Student: The starting design is an antibody Fv: VH: EVQLVESGGGLVQPGGSLRLSCAASGFTFRSVSMNWVRQAPGKGLEWVGEIRSRLDSYTTHYAESVKGRFTISRDDSKNSLYLQMNSLKTEDTAVYYCARLYRYHPRYFIYAGGMEPWGQGTTVTVSS VL: DIVMTQTPLSLSVTPGQPASISCKSSQSLLLVPSLTGLNWVLQKPGQSPQRLIYEVSDRASGVPDRFSGSGSGTDFTLKISRVEAEDVGVYYCMQYKGPVTFGQGTKLEIK

Its target is a clostridial ferrous iron transporter FeoA-like domain-containing protein: MQALSTAAPGKVYTIKWMFGLPEVLDIIRNCQIEEGSEIRVFEKFNGGLIIGNKHKRIAISDDAAARIQV

Predicted starting complex, target first:
């Protein structure tokens, strides 16, 4: 198990746990990304990463990703 | 099954007031910015204003054309967005849409596709 | 306010032919690397607006791959590789880096 912020680009992960502010988690869940979801890490950049599934791609910061375990 | 449904439109005289409602379903309403956008007959889309989520302290922003006359509010417990329109003018005649907006947040960068969905609209006619 | 300028304001296209719509913003729409606050919105006759393209180039669910978006910074383009009758409507670019603003709209018609 590792923080999503440490994940490698181009790889697929399964979300184990999500922590953080409820409003932040609600946005992620509104994008059909939740505990148990498979997500791909498309890109990492200074300060954040692009993740997604077959439905949506989203940008999240390292701070938010550090609170998600994969 | 994400839905937004506007209501409360009608005919009103200049100087009058009207309150629009937008009912949301199929998503977590409390976490998103909500917006009003209007379209005058035969014209393009014009943003009216927004109310941000609790994460941004429910701050509101308005187009200059409506500032001081319109007030946006929300009730997260009822999944509802409101537009109170006072001192109405003939140029406020339009179809009013509500729309969900995923806002970029400096600390979290959460971005999930911008403005969608849009409601079906409710018509406001301001005339003598 | 960020001004969005669309060209052309109207297009009349023979079915099967390509179409291209330009959108220019008065300032950069870049928020951070890999995040740009630009949507394309379509309003078909008699319908409410619907999101067509988000994040400059990502197609909304159900949007055919004949639609493509491109651009960066202040210059953006929507292309339709082969226009079909169902594509008629008004196309708007919009930004949400600041208070939301729309382009004037481009009306697409079939010849």
């Amino acid at each position: 198990m590792q923080a999503l912020s440490t994940a490698a680009p181009g790889k697929v992960y399964t979300i184990k746990w999500m922590f953080g502010l409820p409003e932040v988690l609600d946005i992620i869940r509104n994008c059909q990304i939740e505990e148990g979801s498979e997500i791909r890490v498309f890109e990492k950049f200074n300060g954040g990463l692009i993740i997604g599934n077959k439905h949506k791609r989203i940008a999240i910061s390292d701070d938010a990703a550090a609170r998600i375990q994969v | 099954e994400v839905q937004l449904v506007e209501s409360g439109g009608g005919l009103v005289q200049p100087g009058g007031s009207l309150r629009l409602s937008c009912a949301a379903s199929g998503f977590t309403f409390r976490s998103v910015s909500m917006n009003w956008v209007r379209q005058a007959p035969g014209k393009g889309l014009e943003w009216v204003g927004e109310i941000r989520s609790r994460l941004d302290s429910y701050t509101t922003h308005y187009a200059e054309s409506v500032k001081g006359r319109f007030t946006i509010s929300r009730d997260d417990s009822k999944n509802s967005l409101y537009l109170q329109m006072n001192s109405l003018k003939t140029e406020d005649t339009a179809v009013y849409y509500c729309a969900r907006l995923y806002r970029y947040h400096p600390r979290y960068f959460i971005y999930a596709g911008g403005m969608e969905p849009w409601g079906q609209g409710t018509t406001v006619t301001v005339s003598s | 306010d960020i001004v969005m300028t669309q060209t052309p304001l109207s297009l009349s296209v023979t079915p099967g032919q390509p179409a291209s719509i330009s959108c220019k913003s008065s300032q950069s729409l870049l928020l951070v690397p890999s995040l740009t606050g630009l949507n394309w919105v379509l309003q078909k006759p008699g319908q409410s607006p619907q999101r067509l393209i988000y994040e400059v180039s990502d197609r909304a669910s159900g949007v055919p791959d004949r639609f493509s978006g491109s651009g960066s910074g202040t210059d953006f383009t929507l292309k339709i590789s082969r226009v079909e009758a169902e594509d008629v409507g008004v196309y708007y670019c919009m930004q949400y880096k600041g208070p939301v603003t729309f382009g004037q709209g481009t009306k697409l018609e079939i010849k």

How does it sit?

Tutor: All structures and outcomes here are computed, not measured. Numbering is sequential along each chain; HC and LC mark the antibody's heavy and light chains, and unmarked residues are the target's. CDR-H3 lies between the helix carrying Val24 and Ile27 and a strand, pairing with its backbone at Ala59 and Ser61. CDR-H1 and CDR-H2 meet acidic Asp26 and Glu23, while CDR-L1 covers Glu43, Phe45 and Ala59.

Student: HC Ser31 grazes the helix, HC Arg54 salt-bridges Glu23, and HC Phe109 contacts Gly47, Ile60 and Ser61. What happens with HC Ser31→Arg, HC Arg54→Lys and HC Phe109→Met?

Tutor: Predicted binding weakens. No reliable pose emerges, so contacts cannot explain why.

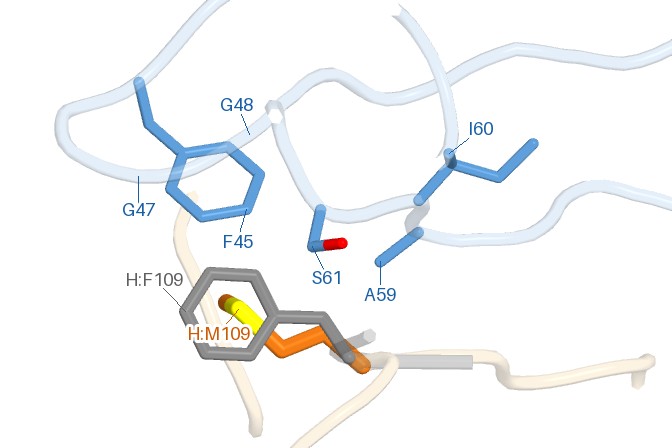
HC Phe109→Met near Gly47, Ile60 and Ser61, with the old side chain gray, the new orange and target residues blue. Dashes in these pictures mark polar contacts in a single prediction; the description keeps to bonds found in a majority of the models.

Student: HC Arg30 salt-bridges Asp26, HC Tyr104 has no stable contact, and LC Pro33 touches Phe45. Is HC Arg30→Tyr with HC Tyr104→Ser and LC Pro33→Val worth pursuing?

Tutor: Yes, it is predicted to bind better and becomes the parent sequence, the base for further substitutions. HC Tyr30 rests on Glu23 and hydrogen-bonds Asp26; LC Val33 covers both Glu43 and Phe45. Broader packing may help, though no substitution is isolated.

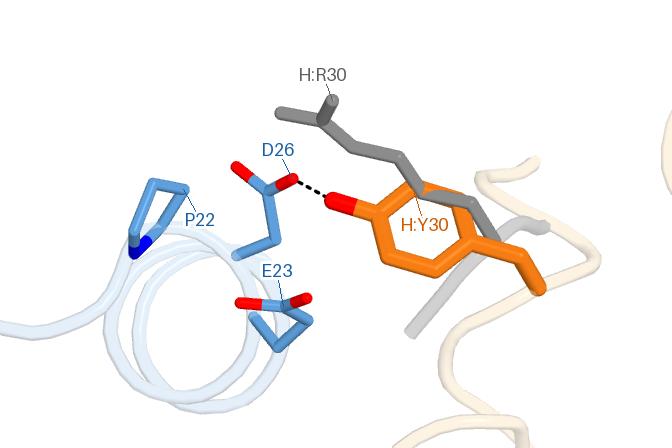
HC Arg30→Tyr near Pro22, Glu23 and Asp26.

Student: HC Tyr108 contacts Leu21, Val24, Ser61 and Ala64, HC Tyr111 grazes Ile58, and LC Val32 touches Phe45. After HC Tyr108→Asp, HC Tyr111→Ala and LC Val32→Leu, does it attach better?

Tutor: No, less well in the prediction. HC Asp108 keeps Val24 and the Ser61 backbone pairing but loses Leu21 and Ala64. HC Ala111 only skims the strand, and LC Leu32 retains Phe45. A carboxylate probably suits the nonpolar patch poorly.

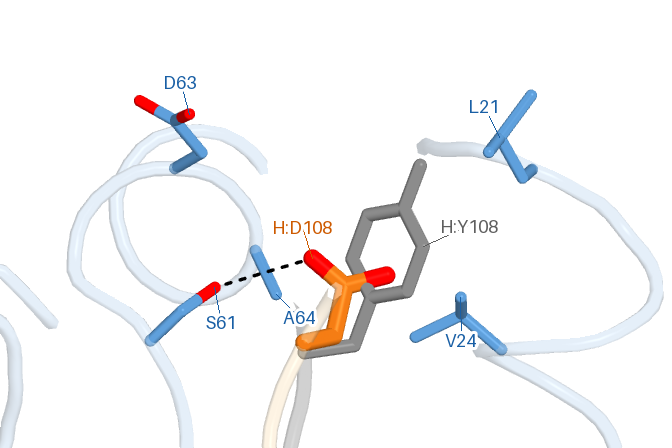
HC Tyr108→Asp near Leu21, Val24 and Ser61.

Student: HC Phe109 only brushes Ala59 and Ile60 in the parent sequence. What happens with HC Tyr108→Leu, HC Phe109→Leu and LC Val32→Ile?

Tutor: Modelled binding gets weaker. HC Leu109 reaches Ile27, Ile28 and Ile60, and LC Ile32 retains Phe45, but HC Leu108 loses the tyrosine's packing, which may outweigh the gains.

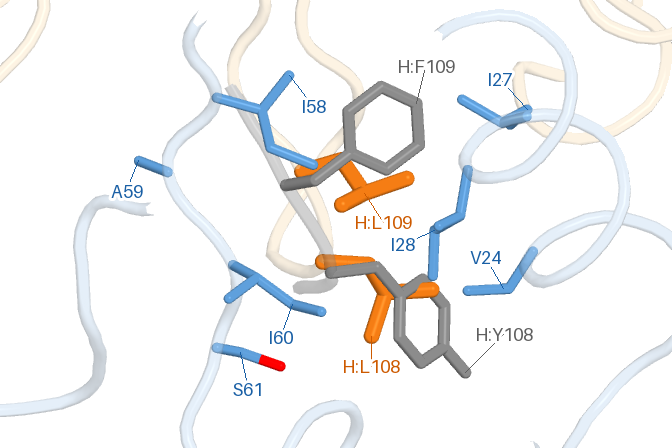
HC Tyr108→Leu and HC Phe109→Leu near Val24, Ile27 and Ile60.

Student: Is HC Tyr30→Ser with HC Phe109→Lys and LC Val33→Pro worth pursuing, given their contacts around Asp26, Ile60 and Phe45, respectively?

Tutor: No, predicted binding is far worse, with no dependable pose. Losing the tyrosine's reach and putting charge near nonpolar residues could both hurt.

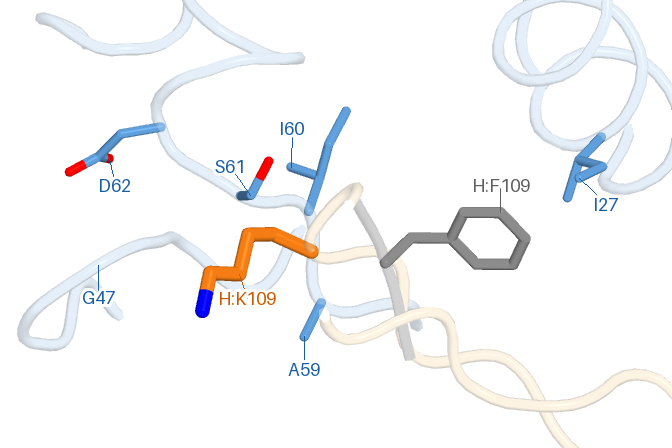
HC Phe109→Lys, overlaid on the parent pose, near Ala59 and Ile60.

Student: HC Tyr102 touches Asn30, HC Ile110 grazes Ile58 and Ala59, and LC Leu35 covers those two and Ile50. Does it attach better after HC Tyr102→Gln, HC Ile110→Trp and LC Leu35→Asp?

Tutor: No, it is expected to attach far less well. Its placement is uncertain, but tryptophan may crowd the strand, and burying aspartate is usually costly.

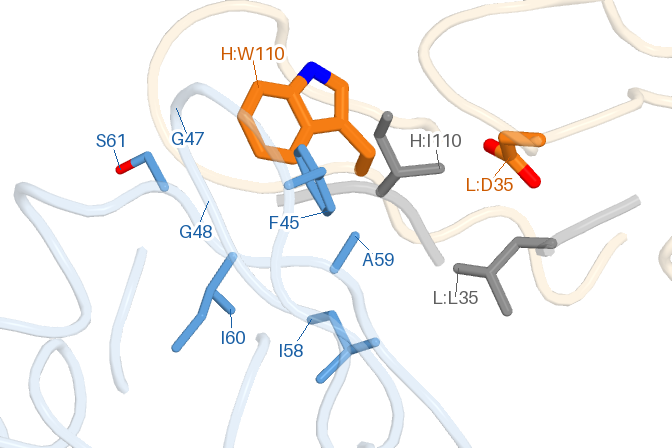
HC Ile110→Trp and LC Leu35→Asp near Phe45, Ile58 and Ala59.

Student: Back at the Asp26 and Ala59 contacts, what happens with HC Tyr30→Arg, HC Phe109→Leu and HC Ile110→Pro?

Tutor: Computed binding drops sharply, leaving no trustworthy pose. Proline lacks a backbone NH and might disrupt strand pairing.

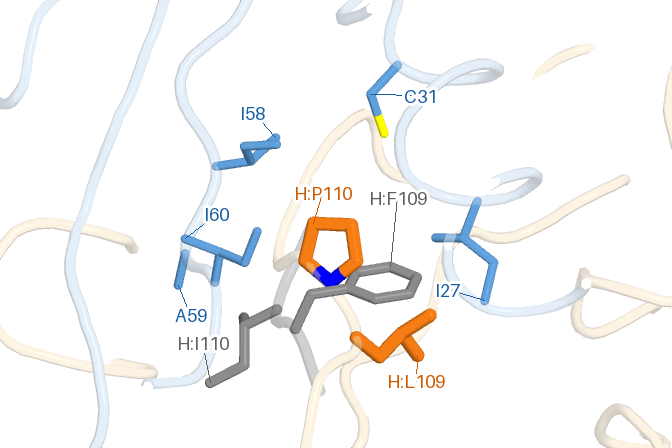
HC Phe109→Leu and HC Ile110→Pro near Ile27, Ile58 and Ala59.

Student: HC Arg54 pairs with Glu23, HC Tyr108 covers Leu21 and Val24, and LC Ser34 hydrogen-bonds Glu43. Is HC Arg54→Lys with HC Tyr108→Leu and LC Ser34→Gly worth pursuing?

Tutor: No, this mutant is predicted to bind far worse. Its pose is unresolved; losing the ring and the serine hydroxyl plausibly contributes.

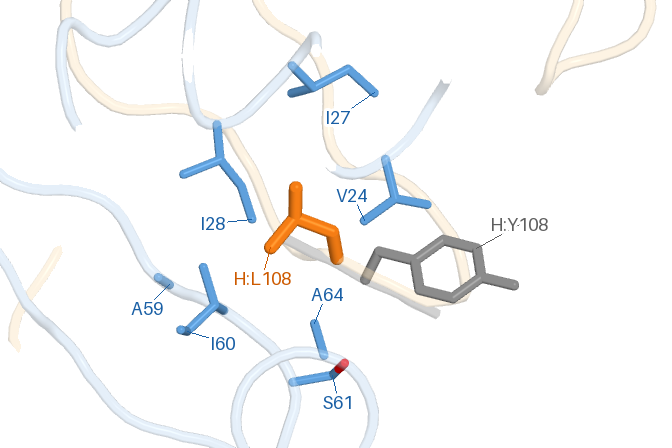
HC Tyr108→Leu near Val24, Ser61 and Ala64.

Student: HC Ser31 hydrogen-bonds Asn30, HC Arg107's backbone bonds to Ser61, and HC Tyr111 grazes Ile58. Does it attach better after HC Ser31→Asp, HC Arg107→His and HC Tyr111→Phe?

Tutor: No, predicted attachment is weaker, without a clear pose. Glu23 and Asp26 might repel the added aspartate.

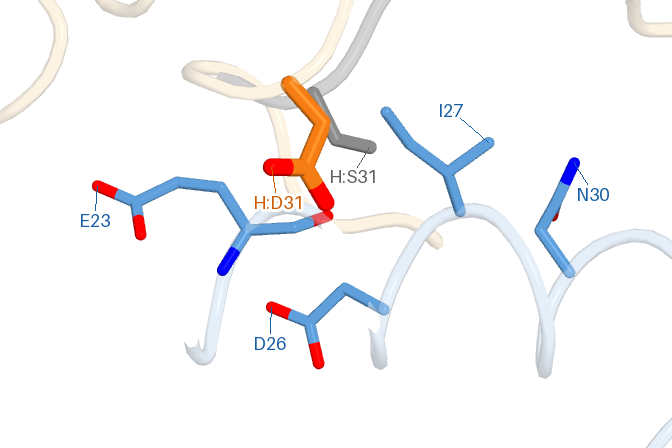
HC Ser31→Asp near Glu23, Asp26 and Asn30.

Student: HC Thr28 brushes Asp26 and Asn30, while HC Ile110 and LC Leu35 adjoin Ile58 and Ala59. What happens with HC Thr28→Ser, HC Ile110→Thr and LC Leu35→Met?

Tutor: Predicted binding improves, making this the parent sequence. HC Ser28 hydrogen-bonds Asp26, HC Thr110 pairs backbones with Ala59, and LC Met35 preserves leucine's contacts. HC Phe109 gains Val24 and Ile58, though LC Val32 leaves Phe45. Together, the substitutions may seat CDR-H3 better.

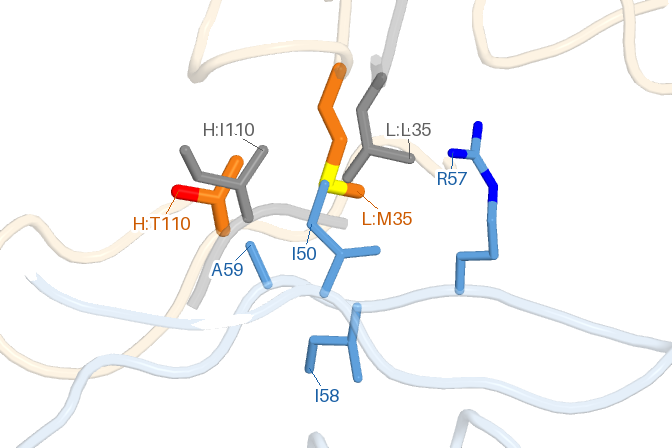
LC Leu35→Met and HC Ile110→Thr near Ile50, Ile58 and Ala59.

Student: HC His105 lacks a lasting contact, HC Tyr111 now touches Cys31 and Ile58 and hydrogen-bonds Lys56, and LC Asp58 grazes Arg57. Is HC His105→Asn with HC Tyr111→Leu and LC Asp58→Asn worth pursuing?

Tutor: Yes, predicted binding is far better, and all three enter the parent sequence. HC Leu111 nestles against Ile27 and Ile58; neither asparagine holds a contact. HC Ser31 shifts onto Ile27 and HC Leu55 gains Val24, while HC Ser28 loses its hydrogen bond. Better hydrophobic fit seems likely, but the asparagines could contribute indirectly.

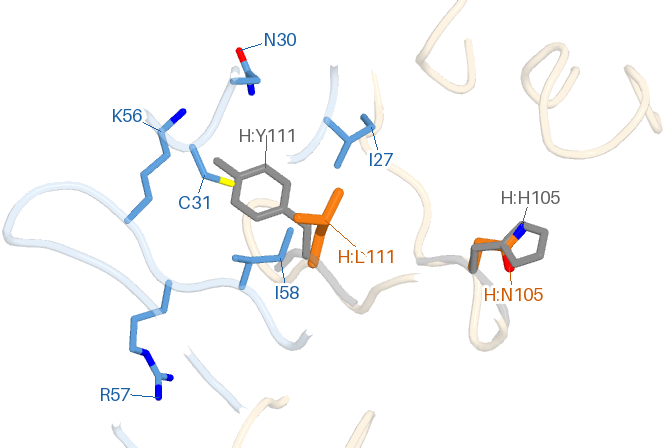
HC Tyr111→Leu and HC His105→Asn with Ile27, Cys31 and Ile58.

Student: With those contacts on Ile27, Val24 and Ile58 in place, does it attach better after HC Ser31→Gly, HC Leu55→Val and HC Leu111→Ile?

Tutor: No, modelled attachment is far weaker. HC Gly31 hardly reaches Ile27, HC Val55 loses Val24, and HC Ile111 trades Ile27 for Cys31. These small changes apparently combine to loosen the hold on the helix.

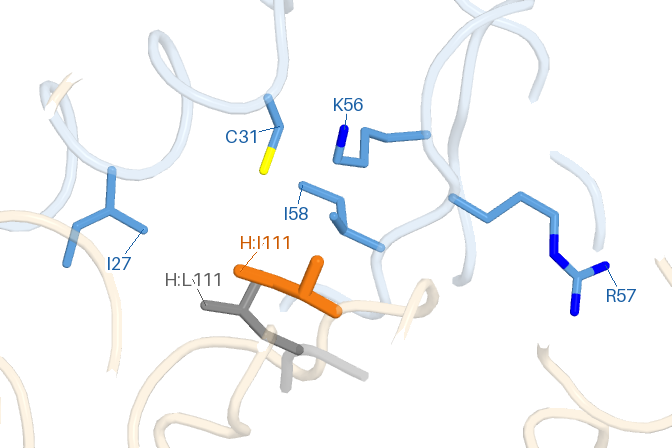
HC Leu111→Ile near Ile27, Cys31 and Ile58.

Student: HC Tyr108 and HC Phe109 share Val24, and HC Thr110 pairs with Ala59. What happens with HC Tyr108→Ser, HC Phe109→Leu and HC Thr110→Arg?

Tutor: Expected binding falls steeply, and no pose is convincing. Removing both rings probably strips the interface's hydrophobic core.

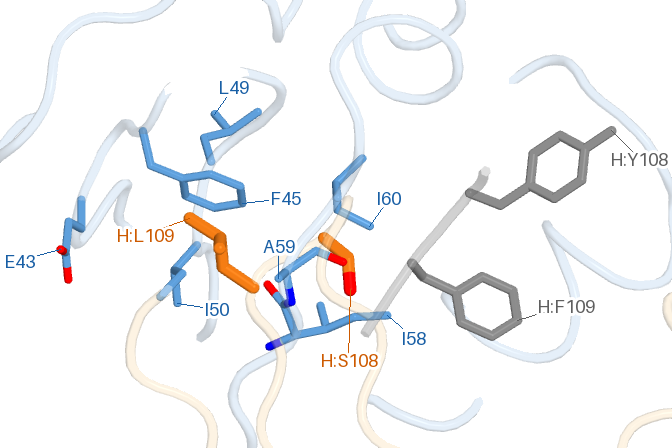
HC Phe109→Leu and HC Tyr108→Ser, overlaid on the parent pose, with Phe45, Ile58 and Ile60.

Student: HC Ser31 touches Ile27, HC Arg54 pairs with Glu23, and LC Met35 covers Ile50 and Ala59. Is HC Ser31→Lys with HC Arg54→Tyr and LC Met35→Phe worth pursuing?

Tutor: No, computed binding is much worse, with no settled pose. Tyrosine cannot replace the salt bridge, and the other two may be too bulky.

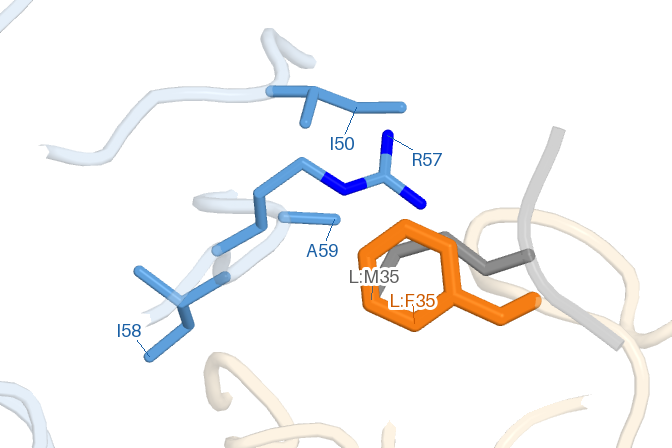
LC Met35→Phe, overlaid on the parent pose, near Ile50 and Ala59.

Student: HC Tyr30 hydrogen-bonds Asp26 and Pro22's backbone, HC Phe109 contacts Val24, Ile27 and Ile58, and LC Ser34 bonds to Glu43. Does it attach better after HC Tyr30→Arg, HC Phe109→Leu and LC Ser34→Gly?

Tutor: No, far less well by prediction. HC Arg30 salt-bridges Asp26 but misses Pro22, and HC Leu109 exchanges Ile58 for Ile28 and Ile60. LC Gly34 releases Glu43, LC Met35 leaves Ile50, and LC Glu55 loses its salt bridge to Arg57, suggesting a loosened light chain.

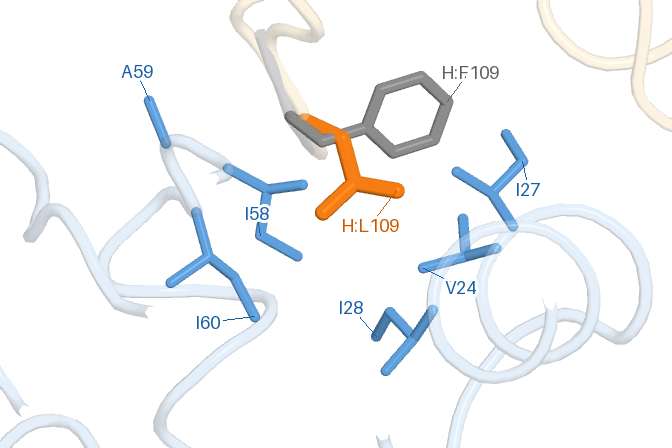
HC Phe109→Leu near Val24, Ile27 and Ile60.

Student: At the contacts with Ile27, Glu43 and Ile50, what happens with HC Leu111→Tyr, LC Ser34→Glu and LC Met35→Tyr?

Tutor: Predicted binding gets much weaker. HC Tyr111 adds Cys31, and LC Tyr35 hydrogen-bonds the strand's backbone. LC Glu34 takes over Arg57 from LC Glu55 but sits beside Glu43, where repulsion may outweigh the new contacts.

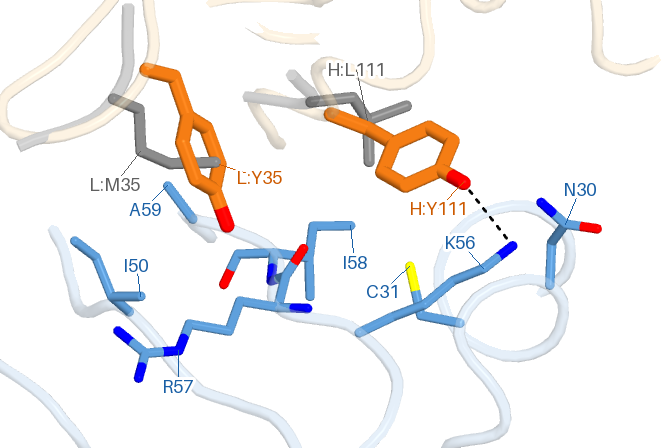
LC Met35→Tyr and HC Leu111→Tyr near Cys31, Arg57 and Ile58.

Student: Is HC Tyr30→Arg with HC Leu111→Gly and LC Met35→Ile worth pursuing, changing the partners of Asp26, Ile58 and Ile50?

Tutor: No, this mutant is modelled as binding far worse and cannot be placed reliably. Glycine may leave a gap between Ile27 and Ile58.

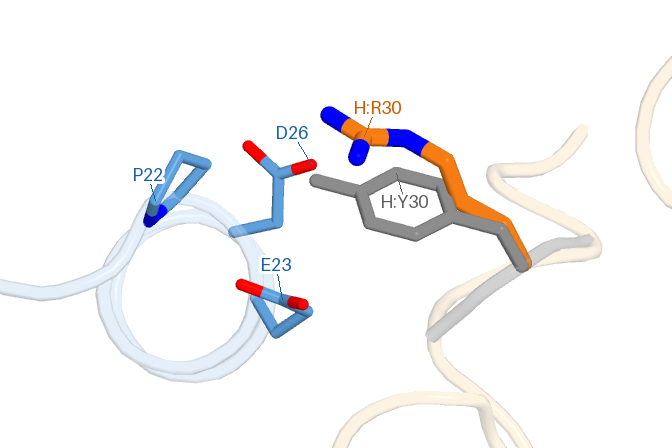
HC Tyr30→Arg, overlaid on the parent pose, near Pro22, Glu23 and Asp26.

Student: HC Ser28 grazes Asp26, while HC Thr110 and LC Met35 meet Ala59. Does it attach better after HC Ser28→Lys, HC Thr110→Met and LC Met35→Tyr?

Tutor: No, predicted attachment is far weaker. HC Lys28 touches Asp26 without a salt bridge. HC Met110 and LC Tyr35 both touch Ala59, but its backbone pairing and the Ile50 contact vanish, probably costly losses.

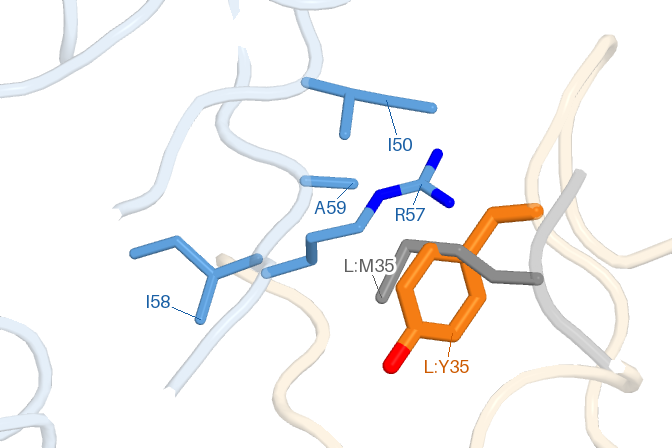
LC Met35→Tyr near Ile50, Ile58 and Ala59.

Student: Which design comes out best?

Tutor: The current parent sequence, confidently posed and predicted to bind far better than the start: VH: EVQLVESGGGLVQPGGSLRLSCAASGFSFYSVSMNWVRQAPGKGLEWVGEIRSRLDSYTTHYAESVKGRFTISRDDSKNSLYLQMNSLKTEDTAVYYCARLYRSNPRYFTLAGGMEPWGQGTTVTVSS VL: DIVMTQTPLSLSVTPGQPASISCKSSQSLLLVVSMTGLNWVLQKPGQSPQRLIYEVSNRASGVPDRFSGSGSGTDFTLKISRVEAEDVGVYYCMQYKGPVTFGQGTKLEIK

It carries Thr28→Ser, Arg30→Tyr, Tyr104→Ser, His105→Asn, Ile110→Thr and Tyr111→Leu in HC, and Pro33→Val, Leu35→Met and Asp58→Asn in LC.

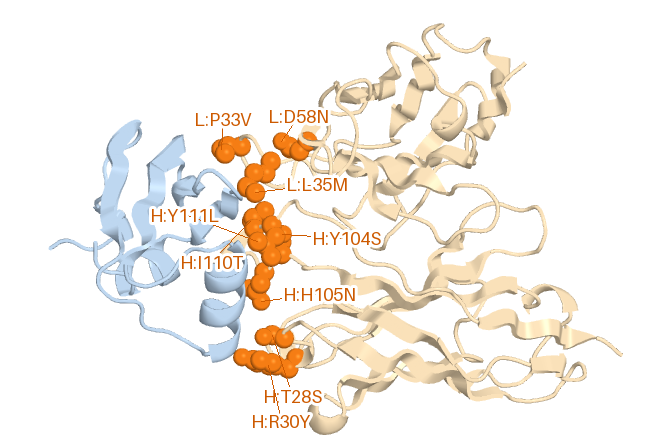
The final complex, target pale blue and binder pale orange, with substituted side chains as orange spheres.

Student: What does this target want from a binder?

Tutor: Substitutions come in groups, so individual preferences are inferred. The predictions favor aromatic HC Tyr108 and HC Phe109, plus aliphatic HC Leu111, over Leu21, Val24, Ile27 and Ile58, with HC Tyr108 and HC Thr110 pairing backbones with Ser61 and Ala59.

Along the helix, they favor hydrogen-bonding rings at HC Tyr30 and HC Tyr102, positive HC Arg54 against Glu23, small HC Ser31 and nonpolar HC Leu55. Across the strands, they favor LC Val33 on Phe45, LC Ser34's hydroxyl at Glu43, flexible LC Met35 on Ile50, and LC Glu55 opposite Arg57.

They disfavor charge in the hydrophobic core, acids beside the target's acids, shrinking the helix-facing side chains, aromatics at LC position 35, and disrupting the backbone pairing.